Interviewer: A glutamate sits on one of the target's helices, beside a short loop and a patch of nonpolar side chains. The target is a SigE family RNA polymerase sigma factor from Actinomycetes, and the binder is a nanobody.

The target sequence is MTPSEEESFTQFVRNHADGLLRLARLLVPDAAEAEDLLQTALLRLARHWSRRLDSPEGYARTVLVNLVRDRGRRSHLVPVPVPVPAVADWGPSGADHAEAIAARAQLDQILAVLPPRQRVTVVLRVIYDLSESETAAVMRCSTGTVKSNLARGLKRVSATLTSTNTSVEELAR

The starting nanobody is QVQLQESGGGLVQAGGSLRLSCAVSGITVSDATMYWYRQAPGKQRELVAIISRYFGTDYADSAKGRFTISRDNTKNTVYLQMDNLKPEDTAVYYCNAYRRRREYWGQGTQVTVSS

Predicted complex (target, then binder):
Amino acid sequence: MTPSEEESFTQFVRNHADGLLRLARLLVPDAAEAEDLLQTALLRLARHWSRRLDSPEGYARTVLVNLVRDRGRRSHLVPVPVPVPAVADWGPSGADHAEAIAARAQLDQILAVLPPRQRVTVVLRVIYDLSESETAAVMRCSTGTVKSNLARGLKRVSATLTSTNTSVEELAR
Amino acid sequence: QVQLQESGGGLVQAGGSLRLSCAVSGITVSDATMYWYRQAPGKQRELVAIISRYFGTDYADSAKGRFTISRDNTKNTVYLQMDNLKPEDTAVYYCNAYRRRREYWGQGTQVTVSS
Repeated sequence: MTPSEEESFTQFVRNHADGLLRLARLLVPDAAEAEDLLQTALLRLARHWSRRLDSPEGYARTVLVNLVRDRGRRSHLVPVPVPVPAVADWGPSGADHAEAIAARAQLDQILAVLPPRQRVTVVLRVIYDLSESETAAVMRCSTGTVKSNLARGLKRVSATLTSTNTSVEELAR
Repeated sequence: QVQLQESGGGLVQAGGSLRLSCAVSGITVSDATMYWYRQAPGKQRELVAIISRYFGTDYADSAKGRFTISRDNTKNTVYLQMDNLKPEDTAVYYCNAYRRRREYWGQGTQVTVSS
């Protein structure tokens, strides 16, 4: 990597790391794991950093999604830790952020009940507003798989939201 | 209201190139995921290319290396550059947009590749 390429990569990380970490934290319940996923995605992006990528941020997001998708067989065997709100790690303790932090912690708990492939599918379809076709392309699976994972994921989330009186669409807003 | 208008189709010899355009009104192309689909006679419509709001570009295996999707935000237009065209690329090509759980379709443009 040339010095000019190193500088542009450093600026990219400075500008986009927070958004990428936010996606990673939606995809996995553990904050340290989310940071490890981000680090892995950024290292892979750095290896391909030649200004030939159409969307460096899109590449990094795809890496995050695929890393979580590929963990699918082991996630349901790992006990879900007591959901500790890592909300104190996210930002300032102002009153304006307290309600957003509480809602995010509730979303994290709701997503944590989902197996990884269902969780990824719900995040992409509902929170990121991807179509069924785009979700299938990003996850490299059939649209039928996207449909079934979304339906199963929403069924589990709906049961949880009934106890909290919240809709998935309201959380996606 | 949202409108998608394709243009640039036509007859081309095998090995040739075409550039399709999709002029969009009613939504901003950078705020949507934009797609090119195609449908050959007697076949199901298939995805050709995606330019994602969040995930960059992606292509069907049959288009990879030959087709390039792009957008011009100042013209609110999406393009499909098709190079090294083959007779099996003959189809009606459709522009499609997805935003806020709604799909929008263009009318389609015919591409015919002669052998």

How do they meet?

Designer: Every structure and binding outcome here comes from prediction, not measurement. With each chain numbered sequentially, that glutamate is E134, hydrogen-bonded by the binder's T33 in CDR1 and S52 in CDR2. The binder's Y54 and F55 lie against the neighbouring helices, while its CDR3 follows the target loop from D129 to S131.

Interviewer: Is the mutation S52R a gain, a loss or neutral?

Designer: A large predicted loss. The binder's serine hydrogen-bonds to the target's E134, whereas arginine yields no reliable pose. Its charge suits a glutamate, but it is probably too long for the space.

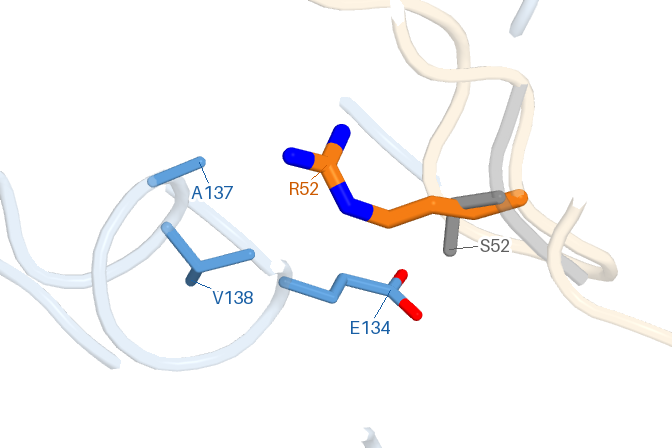
S52R laid onto the earlier pose near target E134, A137 and V138, with the old side chain gray, the new one orange and target residues blue. Here and below, any dashes link polar atoms that lie close in one sampled model; the text follows the consensus of the predictions, so the two can differ.

Interviewer: Is Y35N tolerated without loss of affinity?

Designer: Yes, and predicted affinity even improves greatly. The binder gives up tyrosine's hydrogen bond to the target's S131, and asparagine makes no lasting contact, but the binder's S52 now rests against E134. Removing the ring may let the surfaces settle together. This becomes the current lead.

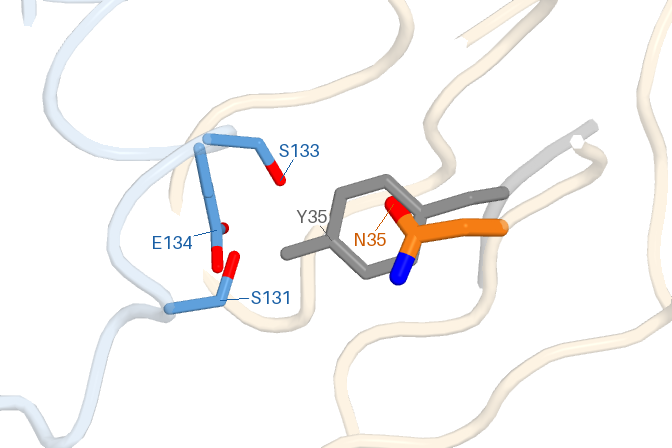
Y35N beside target S131, S133 and E134.

Interviewer: Should S52K count as a downgrade from the current lead?

Designer: Yes, a steep predicted downgrade. Serine both touches and hydrogen-bonds the target's E134, while lysine leaves the pose uncertain. As with arginine, length seems to outweigh a complementary charge.

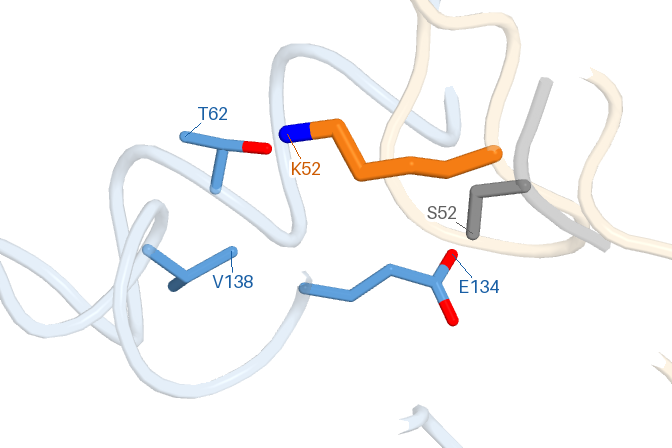
S52K overlaid on the earlier pose, with target T62, E134 and V138.

Interviewer: Summarise what G56S+R100S does to binding.

Designer: Sharply reduced binding is predicted. Where glycine only grazes the target's S55 and G58, serine hydrogen-bonds to the backbone of Y59. The binder's position 100 keeps its backbone bond to the target's D129. However, binder Y54 stops leaning on target R61, and binder Y98 trades its bond to target R125 for one to D129. Neither mutation can be singled out.

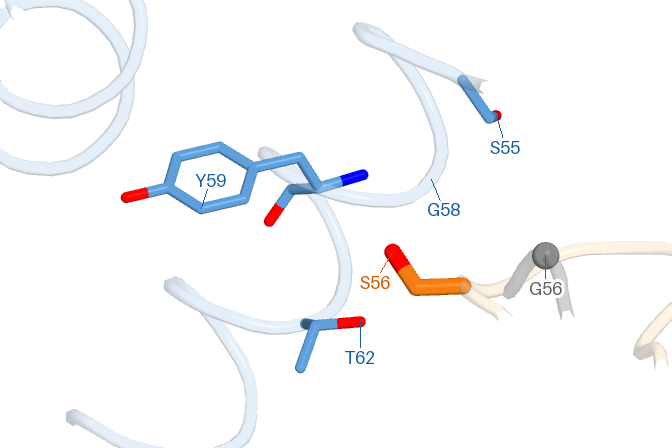
G56S near target S55, G58, Y59 and T62.

Interviewer: How would you label T33P+T57V?

Designer: A heavy predicted loss, with no dependable pose. The binder's T33 and T57 hydrogen-bond to the target's E134 and D54 respectively, and neither replacement has a hydroxyl to do that. Proline may also distort CDR1.

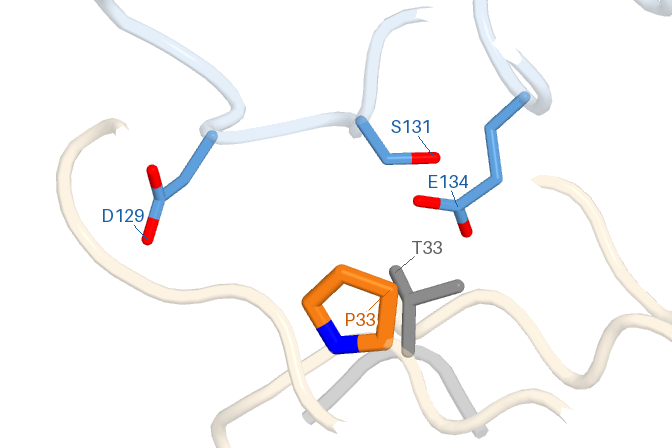
T33P near target D129, S131 and E134.

Interviewer: Does affinity survive F55S+R100Y?

Designer: No, predicted affinity falls steeply, and the binder has no clear placement. Its F55 normally nestles among the target's R61, T62, V65, L124, L130 and V138, a largely nonpolar space that serine could hardly fill. That is my suspect, since binder R100 bonds to target D129 through its backbone, but the mutations come together.

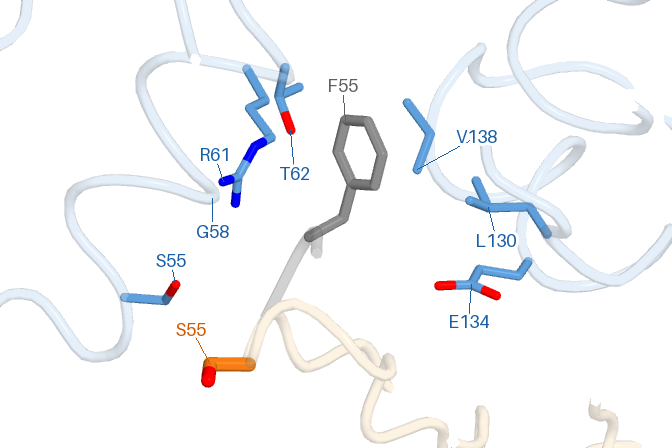
F55S laid onto the earlier pose, with target R61, T62, L130 and V138.

Interviewer: Would F55Y+G56S be a downgrade?

Designer: Yes, a severe one by prediction, again without a trustworthy pose. Tyrosine keeps the ring but may push a hydroxyl into the target's nonpolar pocket. Serine replaces a glycine that scarcely meets the target, and it also features in an earlier losing pair, so either could be responsible.

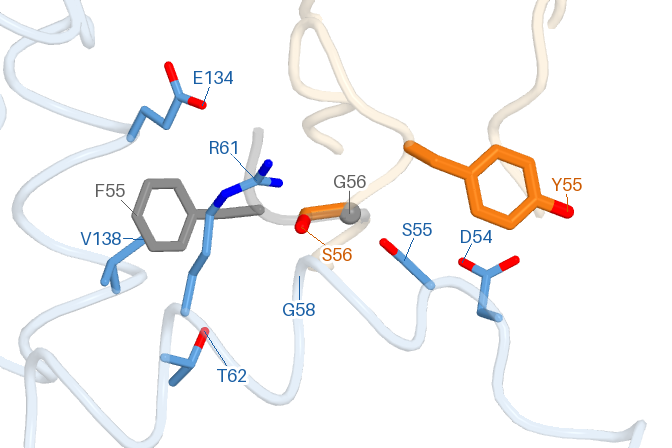
F55Y+G56S superimposed on the earlier pose, near target G58, R61, T62 and V138.

Interviewer: What is the consequence of Y54R?

Designer: Much weaker predicted binding. The binder's tyrosine lies against the target's R61 and Y128, with a backbone bond to R61. Arginine instead forms a salt bridge with target E134 and touches P85, W90 and L130. The pose shifts, and binder F55 loses target R61, T62 and V65. New contacts around the target's S133 apparently cannot make up for that.

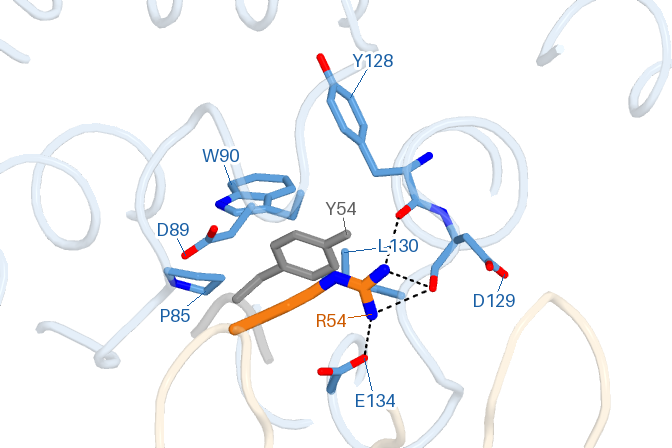
Y54R among target P85, W90, L130 and E134.

Interviewer: Gain, loss or neutral for T33S+Y98K?

Designer: A major predicted loss, with the pose unresolved. The binder's Y98 hydrogen-bonds to the target's R125 and covers D129, L130 and S131. Lysine would remove that ring and bring positive charge near R125. Serine retains the hydroxyl that binder T33 offers to E134, though this step cannot separate their effects.

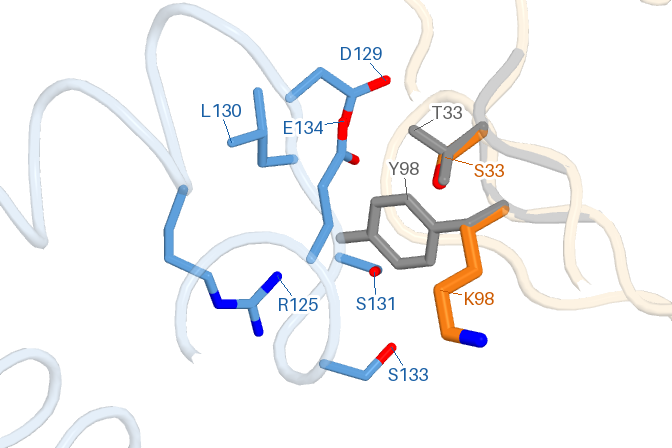
T33S+Y98K laid onto the earlier pose, with target R125, D129, S131 and E134.

Interviewer: Is Y98R tolerated?

Designer: No, much of the predicted affinity is lost, and no convincing pose emerges. This time the mutation stands alone. A flexible, positive side chain seems a poor substitute for a ring lying along the target's loop beside R125.

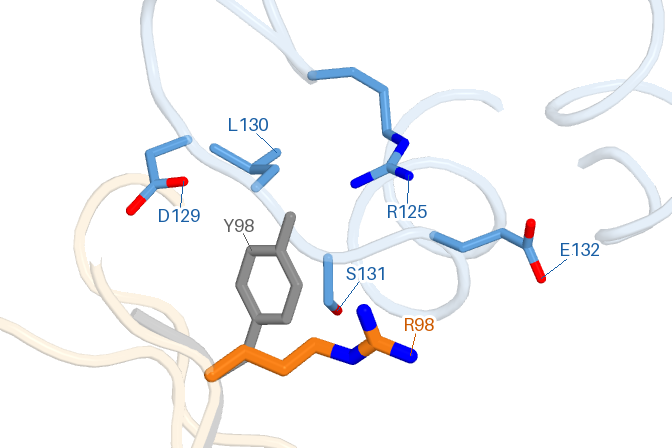
Y98R overlaid on the earlier pose, near target R125, D129, L130 and S131.

Interviewer: Is Y54Q a downgrade from the current lead?

Designer: Yes, a predicted downgrade. Glutamine keeps the backbone bond to the target's R61, still touches Y128 and adds a bond to its backbone. Binder Y98 also gains a bond to target D129. But tyrosine's close contact with R61 is gone, which suggests that the ring's surface is worth more than those bonds.

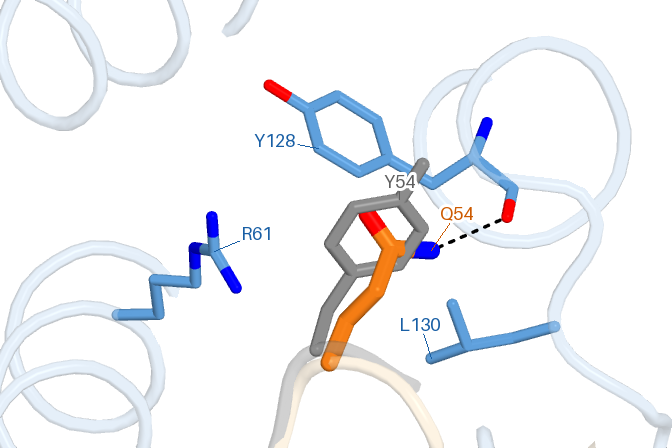
Y54Q beside target R61, Y128 and L130.

Interviewer: Sum up binding for Y54F+Y98H.

Designer: Essentially unaltered in the prediction. Phenylalanine preserves tyrosine's contacts with the target's R61 and Y128, so that hydroxyl looks dispensable. Histidine still covers the target loop, exchanging the bond to R125 for bonds to D129. Binder K64 also comes near the like-charged target R140. The current lead stays.

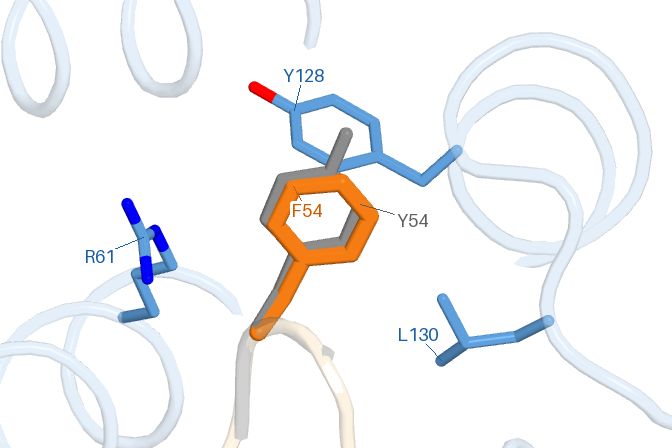
Y54F beside target R61, Y128 and L130.

Interviewer: Which label fits T33H?

Designer: A large predicted loss. Histidine gives up threonine's hydrogen bond to the target's E134 and reaches the backbone of Y128 and D129. The binder shifts, its S52 loses E134, and its F55 loses target T62. The ring is probably too bulky here.

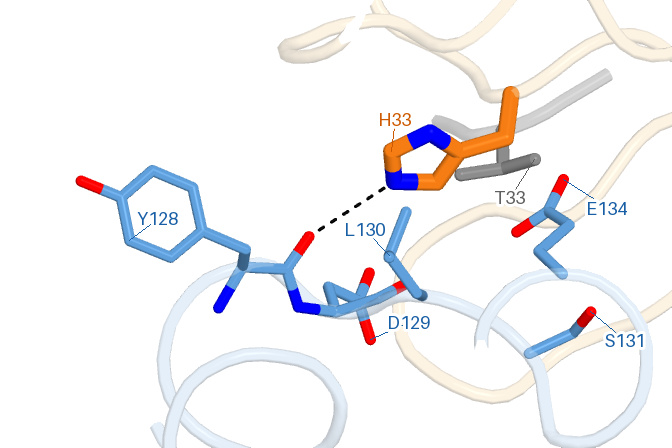
T33H near target Y128, D129, L130 and E134.

Interviewer: Can the binder take T57R without losing affinity?

Designer: Yes, with predicted affinity about unchanged. Threonine's hydrogen bond to the target's D54 becomes a salt bridge with close contact. The cost of desolvating the charges and ordering a long side chain may cancel the benefit. The current lead keeps threonine.

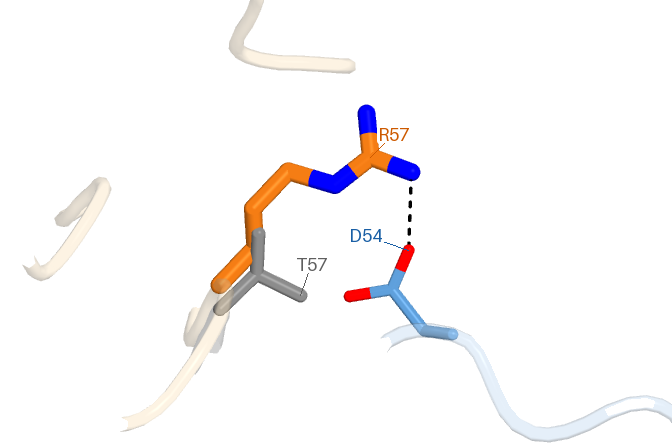
T57R beside target D54.

Interviewer: Should we consider Y54Q+R101N a downgrade?

Designer: Yes, a large predicted downgrade. Glutamine again bonds to the target's R61 and Y128 without the ring's fit against R61. Asparagine loses the backbone bond that binder R101 makes to target D129, and binder K64 approaches target R140. Since Y54Q alone costs less, R101N probably adds to the damage.

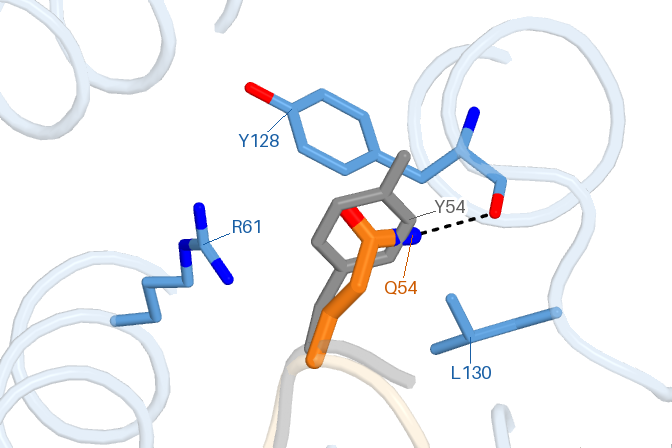
Y54Q with target R61, Y128 and L130.

Interviewer: What does T33S alone do to binding?

Designer: It enhances predicted binding and becomes the current lead. Serine keeps the hydrogen bond to the target's E134 while shedding threonine's methyl group and close contact, perhaps easing a tight fit. That points to Y98K as the trouble in their earlier pairing.

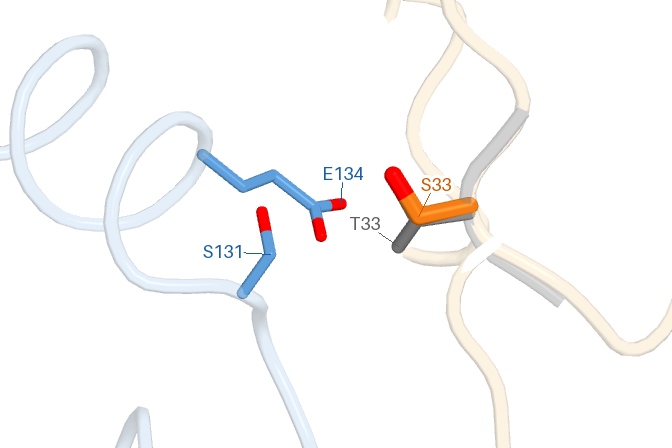
T33S beside target S131 and E134.

Interviewer: Is Y54D+Y98H a gain, a loss or neutral?

Designer: A predicted loss. Aspartate keeps the backbone bond to the target's R61 and touches Y128, but no longer lies against R61. Histidine again swaps target R125 for D129, and close contact with E134 passes from binder S52 to S33. Because histidine is tolerated alongside phenylalanine, the missing ring at binder position 54 is the likelier cause.

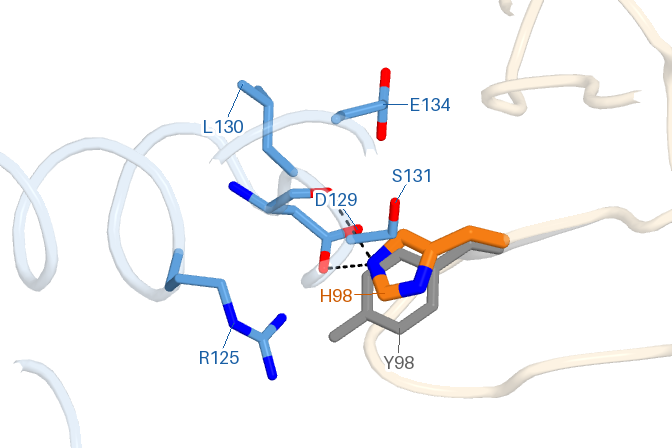
Y98H near target R125, D129, L130 and S131.

Interviewer: Is G56P+D58F tolerated?

Designer: Yes, and predicted affinity improves, so both mutations carry forward. Proline rests against the target's G58, which glycine only brushes. Phenylalanine takes over aspartate's contact with target A137, and binder I50 now meets target S133. Proline may stiffen CDR2, and a nonpolar ring may suit alanine better, but I cannot divide the credit.

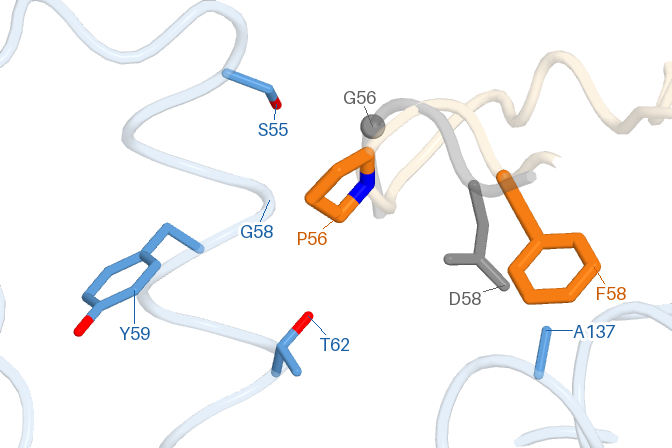
G56P+D58F near target G58, Y59 and A137.

Interviewer: Which design comes out best overall?

Designer: The one carrying T33S+Y35N+G56P+D58F. It has a confidently modelled interface and is predicted to bind far better than the start.

Its sequence is QVQLQESGGGLVQAGGSLRLSCAVSGITVSDASMNWYRQAPGKQRELVAIISRYFPTFYADSAKGRFTISRDNTKNTVYLQMDNLKPEDTAVYYCNAYRRRREYWGQGTQVTVSS

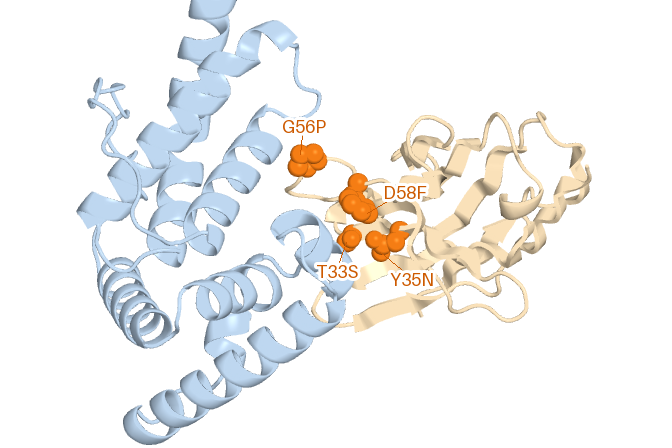
The final complex, with the target pale blue, the binder pale orange and side chains that differ from the start as orange spheres.

Interviewer: So what does this target want from a binder?

Designer: Around the target's E134, the predictions favor small hydroxyl side chains, with serine at binder positions 33 and 52. Binder I50 and Y37 add contacts at target S133, and asparagine does better than tyrosine at binder position 35.

They also favor rings on the binder: phenylalanine at 55 in the nonpolar pocket, an aromatic at 54 against target R61 and Y128, and tyrosine, or possibly histidine, at 98 along the target loop. The backbone bonds from binder R100 and R101 to target D129 look worth keeping. Proline at binder position 56 and phenylalanine at 58 help as a pair, while 57 accepts threonine or arginine.

The predictions argue against bulk at binder position 33, long positive side chains at 52, 54 or 98, and giving up a well-seated ring at 54 for an extra hydrogen bond or salt bridge.